The target is a Knr4/Smi1-like domain-containing protein from Bacillales: MAEIFGSHKNLSLEQIEKFEIEYNVKLTKLYKIFLLKWNGGKVAPNLFTISGEQGRSVLNVFYGIGDMYDNLADFIDIMDERLPAGFIPIGDDPAGNAICLGTKEPYYEKIYFWDHEQEPENSDDMSNMYFLANNIEEFLNSLYGEDEQNNS

The starting design is an 89-residue minibinder: MKKLKFRYKLEDLKDPEKLKKILDEVVEEVIEELEDEDLDPEEFKEEFKNFIRNPDFKRVQITVNGVEYRLTSLPSRKRGILSVLIEKV

Co-folded model of the target and the binder:
Amino acid sequence: MAEIFGSHKNLSLEQIEKFEIEYNVKLTKLYKIFLLKWNGGKVAPNLFTISGEQGRSVLNVFYGIGDMYDNLADFIDIMDERLPAGFIPIGDDPAGNAICLGTKEPYYEKIYFWDHEQEPENSDDMSNMYFLANNIEEFLNSLYGEDEQNNS
Amino acid sequence: MKKLKFRYKLEDLKDPEKLKKILDEVVEEVIEELEDEDLDPEEFKEEFKNFIRNPDFKRVQITVNGVEYRLTSLPSRKRGILSVLIEKV
């Protein structure tokens, strides 16, 4: 059961819609509901599994809307032309990999891991994209902590 | 918030002549586009050079002559590029 902490000022739907217009981005229904609850922040527990072959990683932060350090607009900007079309970054891991939200079909609402070490020359090549969850709520509920084995 | 976006070839960052041109141009853009007419150009160049040295995913906040800047970089080894974002905070 993950908890989000260090969230910034609560957003209104109007503020989210102004962001969408200003940055020419269309946020998804469930992601906007998530942002209304938590405007960015850290998460605990924060481990997630990518796949058996890729292993696991650590969620560093979810981005927020505003002028905070880890803001959504900046990461959309730095990753522009780096992610496949129809994806935006919504968080990262410590190594600079991205947690991405699909904004268009067939990936609408879906959460993907973008592996920056495997970044293809063609940004629309999905070879470094790994499915994590069907939506942001499912992804949040999938997070876990360190194994109980450390307590033996 | 005003931002500057740059994309460099990773190989150019290793060429002393091209690096010098990059540093000169970034300072010119910060003065002109981010409206910092009192910028210390040599201090900014040194900070920026240190920032792009050993390219990696980085986000830092620096202060140059009393003005705060937020710098973000994201390299791609396979594409041979470095994307950089400079913001006046």

The site centers on a target helix bearing acidic Asp74 and Asp77 and hydrophobic Phe75, Ile78 and Met79. Around it lie Tyr69, Arg82, Gly96, Trp114 and an acidic loop from His116 to Glu121. All structures and binding effects here are computed, not measured. Each candidate makes substitutions in the binder, starting from the best design so far.

If we swap in Arg59Lys and Arg79Gly, is the binder predicted to hold the target any differently? Yes, it is predicted to lose hold. On the binder's second strand, Lys59 keeps arginine's hydrogen bonds to target Tyr69 and salt bridge to Asp74, but stops packing against Asp74 and Phe75. The binder's loop residue Arg79 lies along target Glu119, Pro120 and Glu121, forming a salt bridge with Glu119. Glycine has no side chain to cover that surface, a likely cost.

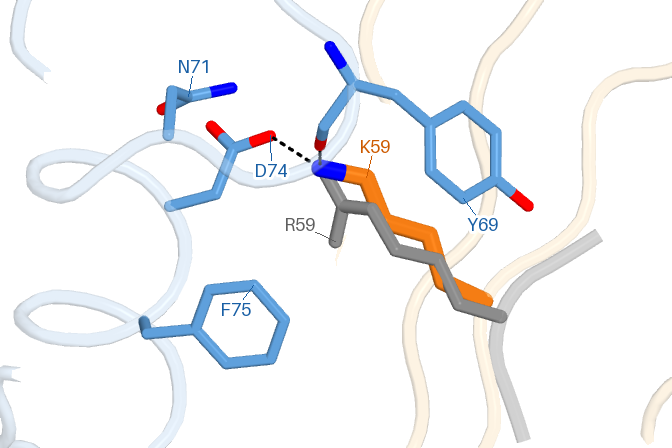
Arg59Lys near target Tyr69, Asp74 and Phe75, with the old side chain gray, the new one orange and target residues blue. Dashes in these pictures mark polar contacts in a single prediction; the text goes by what most predictions agree on, which may be fewer bonds.

Assume Arg70Ser and Leu85Glu are introduced. Is binding predicted to drop? Yes, steeply, and no reliable bound arrangement emerges. In the starting design, Arg70 on the third strand rests against target Tyr69, and Leu85 on the fourth against Asp74, Asp77 and Ile78. Serine may be too short, and glutamate would bring negative charge to two aspartates.

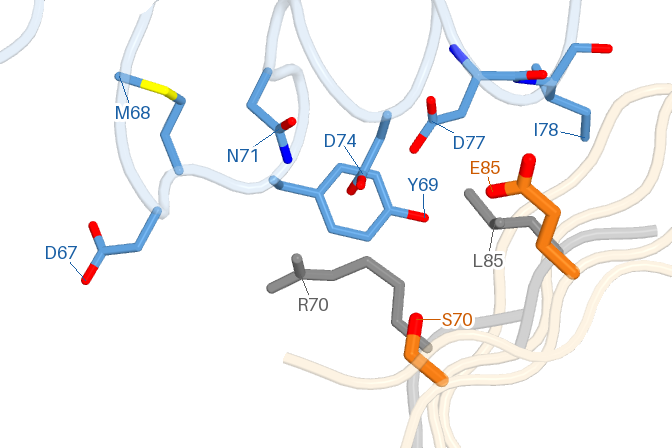
Leu85Glu and Arg70Ser near target Tyr69, Asp74, Asp77 and Ile78.

Would Arg59Leu, Arg70Ser, Lys78Glu and Glu87Ala together be a gain or a loss for predicted binding? A large loss, with the binder's placement uncertain. Alanine removes an acid close to target Asp74, but three positive charges also go, including Arg59's bridge to Asp74 and the loop lysine that hydrogen-bonds to target Gln118. That plausibly suits an acidic surface poorly.

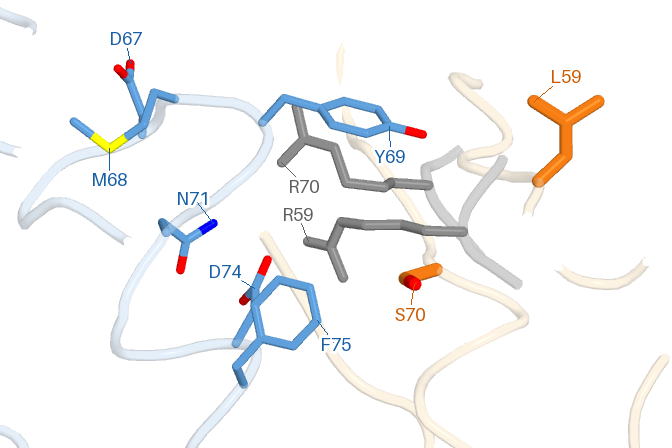
Arg59Leu and Arg70Ser, overlaid on the earlier design's pose, near target Tyr69, Asp74 and Phe75.

Is the Arg59Met, Arg79Pro candidate expected to bind less well than the best design so far? Yes, much weaker binding is predicted, and the modeled complex is unreliable. Neither residue can replace arginine's salt bridges, to target Asp74 and Glu119 respectively, and proline may also distort the binder's loop.

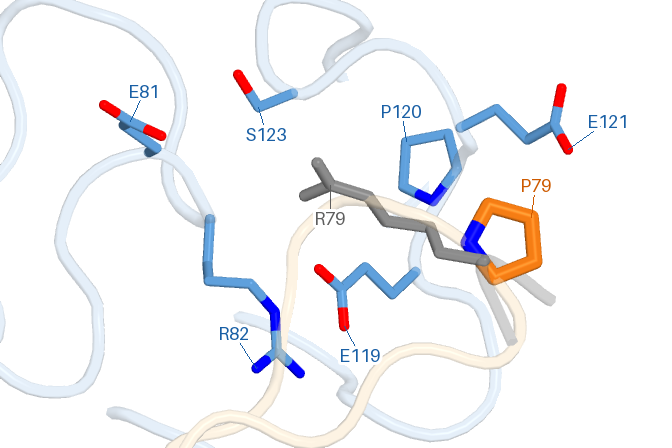
Arg79Pro, overlaid on the earlier design's pose, near target Glu119, Pro120 and Glu121.

If we swap in Arg59Lys and Arg79Leu, does the predicted hold change? Yes, the binder is predicted to hold on better, and both substitutions are carried forward. Lys59 again contacts target Tyr69 and Asp74. Leu79 gives up the salt bridge but still covers target Glu119 through Glu121, and no longer puts a positive charge near target Arg82. This candidate differs from the glycine one only at position 79, so leucine accounts for the gap between them, probably through packing.

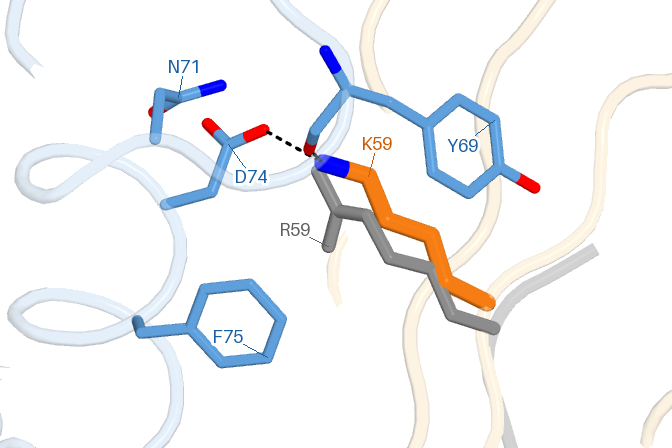
Arg59Lys near target Tyr69, Asn71, Asp74 and Phe75.

Assume Leu74Phe and Lys78Leu are introduced. Is binding predicted to drop? Yes, sharply. On the third strand, Phe74 keeps leucine's contacts with target Met79, Arg82 and Trp114 and adds His116, while Leu78 still touches target Gln118. Binder Phe57 loses contact with target Asp92, but these small shifts do not explain so large a fall.

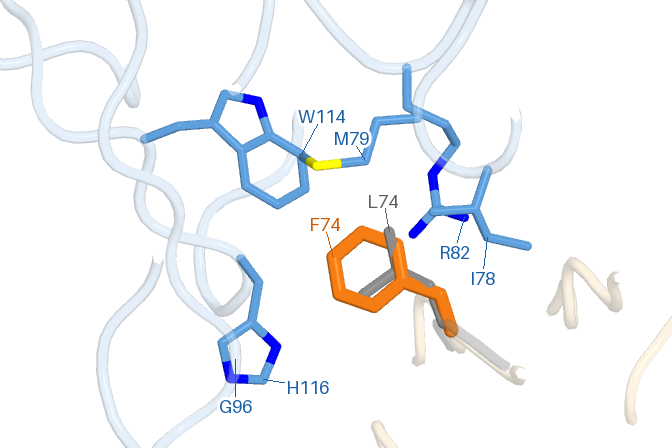
Leu74Phe among target Met79, Arg82, Trp114 and His116.

Would Lys5Tyr, Arg7Glu, Lys59Met and Ser83Ile be a predicted gain or loss? A heavy loss, leaving no trustworthy bound structure. The substitutions remove the groups behind Lys5's salt bridge to target Asp80, Lys59's to Asp74 and Ser83's hydrogen bond to Arg82. Arg7 only grazes the target, but its reversal makes the binder more negative still. Blame cannot be assigned to any one change.

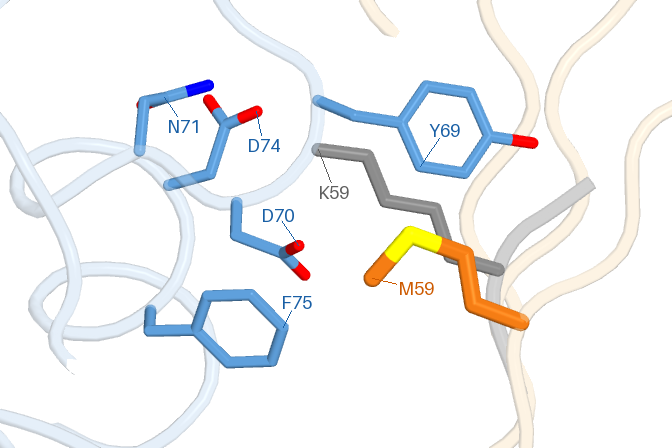
Lys59Met near target Tyr69, Asp70, Asp74 and Phe75.

Is weaker binding expected with Lys5Glu and Leu79Ile? Yes, weaker binding is predicted. Ile79 covers the same three target loop residues as leucine. On the first strand, however, Glu5 trades the salt bridge with target Asp80 for a position near the like-charged Asp77, making repulsion the likelier cause.

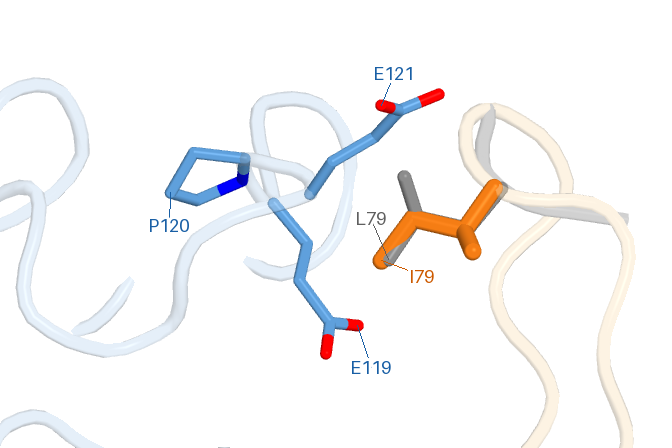
Leu79Ile against target Glu119, Pro120 and Glu121.

If we swap in Lys3Asp and Lys78Arg, is the modeled grip any different? Yes, it is predicted to loosen. Arg78 stays against target Gln118 and adds a hydrogen bond to its backbone. Near the binder's N-terminus, though, Asp3 faces target Asp74 and Asp77, both of which lysine bridges. Turning those attractions into repulsions probably outweighs the new bond.

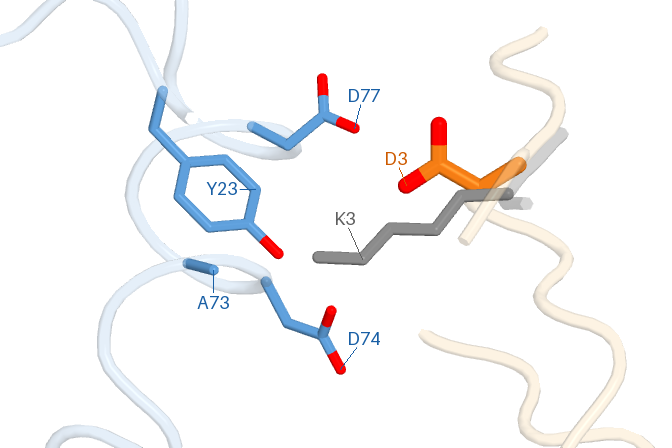
Lys3Asp near target Asp74 and Asp77.

Assume Gln61Leu and Pro75Phe are introduced. Is binding predicted to drop? Yes, by a wide margin. Gln61 only brushes target Tyr69, and leucine makes no lasting contact. Pro75 forms a backbone hydrogen bond with target Arg82 that phenylalanine loses, and binder Phe57, Arg70 and Ser83 each shed a contact too. Proline's rigid ring may help hold the third strand in a suitable shape.

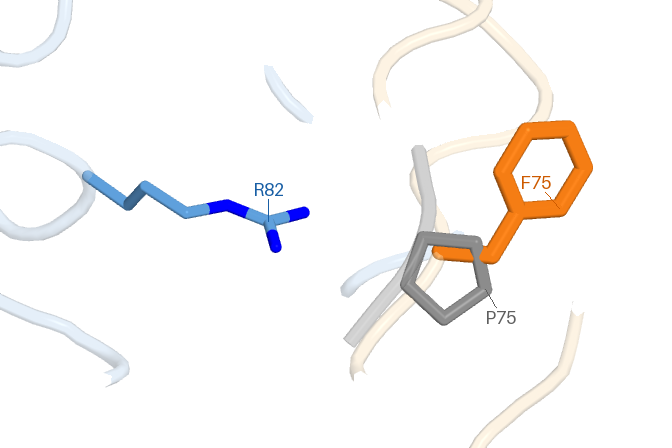
Pro75Phe beside target Arg82.

Would Phe57Asn and Gln61Glu be a gain or a loss for predicted binding? A large loss. The binder's loop residue Phe57 lies against target Phe75, Asp92 and Gly96, whereas asparagine reaches only Gly96, adding a hydrogen bond to its backbone. Glu61 packs against target Tyr69 but brings another acid, and binder Leu74 slips off target Trp114. Lost hydrophobic burial is a plausible cause.

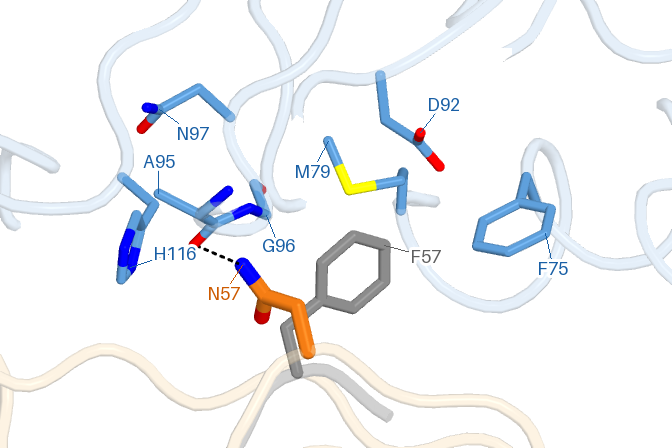
Phe57Asn near target Phe75, Asp92 and Gly96.

Would the Lys78Phe, Leu79Ile candidate be expected to bind less well? Yes, far weaker binding is predicted. Phe78 leaves target Gln118 and merely skims Glu117 and Glu119, while Ile79 retains only Glu121. Isoleucine keeps all three loop contacts in the earlier candidate that has Lys78, so replacing the lysine may be what unsettles this loop.

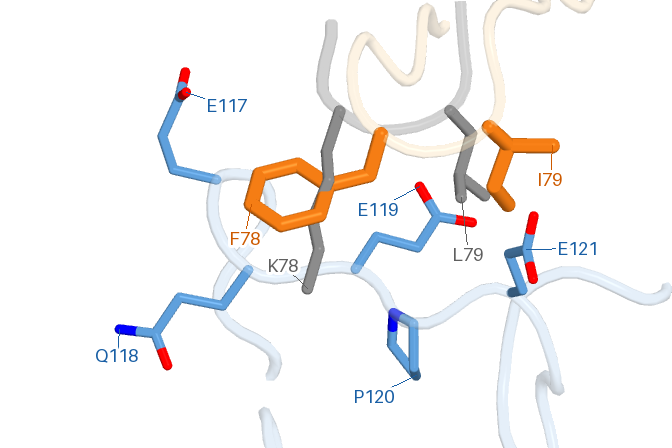
Leu79Ile and Lys78Phe along the target loop from Glu117 to Glu121.

If we swap in Thr72Ile and Arg77His, is the binder expected to hold on any differently? Yes, it is predicted to hold on better, and this becomes the best design so far. Threonine on the third strand touches target Ile78, while the more hydrophobic isoleucine reaches Phe75 as well. Binder Lys59 also shifts its salt bridge from target Asp74 to Asp70. Neither residue at binder position 77 makes steady contact, so Ile72 is the likelier contributor, though it is not tested alone.

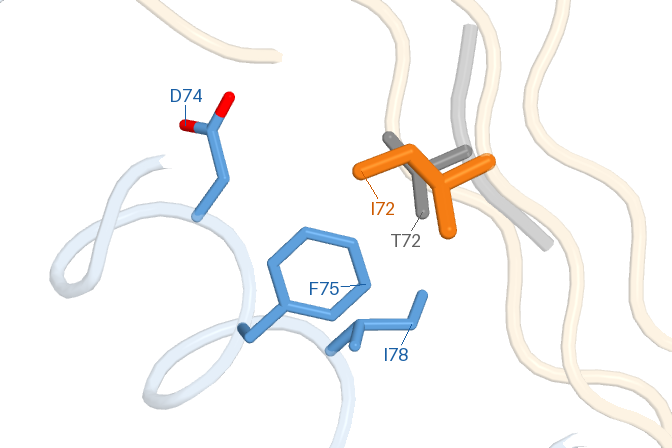
Thr72Ile near target Asp74, Phe75 and Ile78.

Assume Glu29Asp, Val60Ile, Ile81Phe and Ser83Asp are introduced. Is binding predicted to drop? No, it is predicted to rise, and all four are kept. On the fourth strand, Asp83 replaces serine's hydrogen bond to target Arg82 with a salt bridge, and Phe81 packs against that arginine, which isoleucine hardly reaches. Ile60 loses valine's backbone bond to target Tyr69, and helical position 29 stays clear of the target. Engaging Arg82 through both charge and packing may explain the gain.

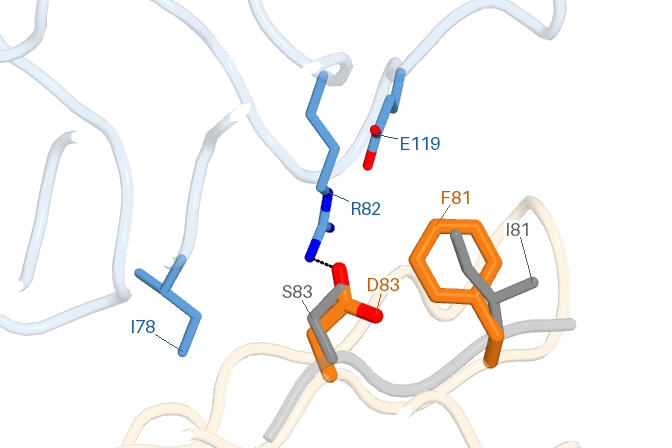
Ser83Asp and Ile81Phe near target Ile78, Arg82 and Glu119.

Would Arg70Leu, Leu74Glu, Phe81Tyr and Asp83Glu be a predicted gain or loss? A severe loss, with no dependable placement of the binder. Leucine cannot make Arg70's side-chain hydrogen bonds to the backbone of target Asp67 and Met68, and Glu74 would push a charge toward hydrophobic Met79 and Trp114. These look more disruptive than the two conservative changes beside target Arg82.

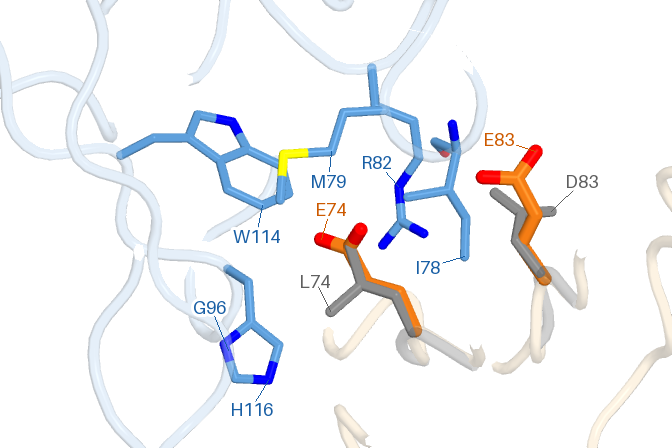
Leu74Glu and Asp83Glu, overlaid on the earlier design's pose, near target Met79, Arg82 and Trp114.

The best design overall carries Glu29Asp, Arg59Lys, Val60Ile, Thr72Ile, Arg77His, Arg79Leu, Ile81Phe and Ser83Asp. It is predicted to bind far better than the start, through a confidently modeled interface: MKKLKFRYKLEDLKDPEKLKKILDEVVEDVIEELEDEDLDPEEFKEEFKNFIRNPDFKKIQITVNGVEYRLISLPSHKLGFLDVLIEKV

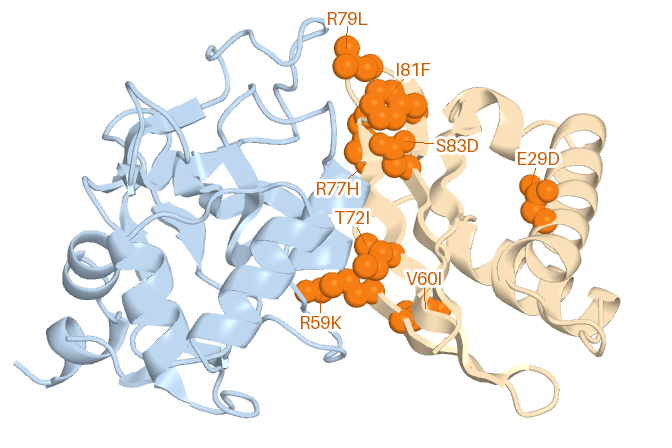
The final complex, with the target pale blue, the binder pale orange and side chains that differ from the start as orange spheres.

The predictions favor a hydrophobic center, with binder Phe57, Ile72, Leu74 and Leu85 covering target Phe75, Ile78, Met79 and Trp114. Around it, they favor positive side chains at binder positions 3, 5, 59 and 70, facing the target's acids and backbone, and Lys78 and Leu79 along its Gln118 to Glu121 loop. Target Arg82 offers a place for an acid, binder Asp83, supported by the Phe81 ring and backbone bonds from Leu74 and Pro75.

Because the substitutions come in groups, individual roles remain inferences. Still, the predictions argue against acids at binder positions 3, 5, 74 and 85, uncharged residues at 59 and 70, a small polar residue at 57, phenylalanine at 74 or 75, hydrophobic residues at 78, and glycine or proline at 79.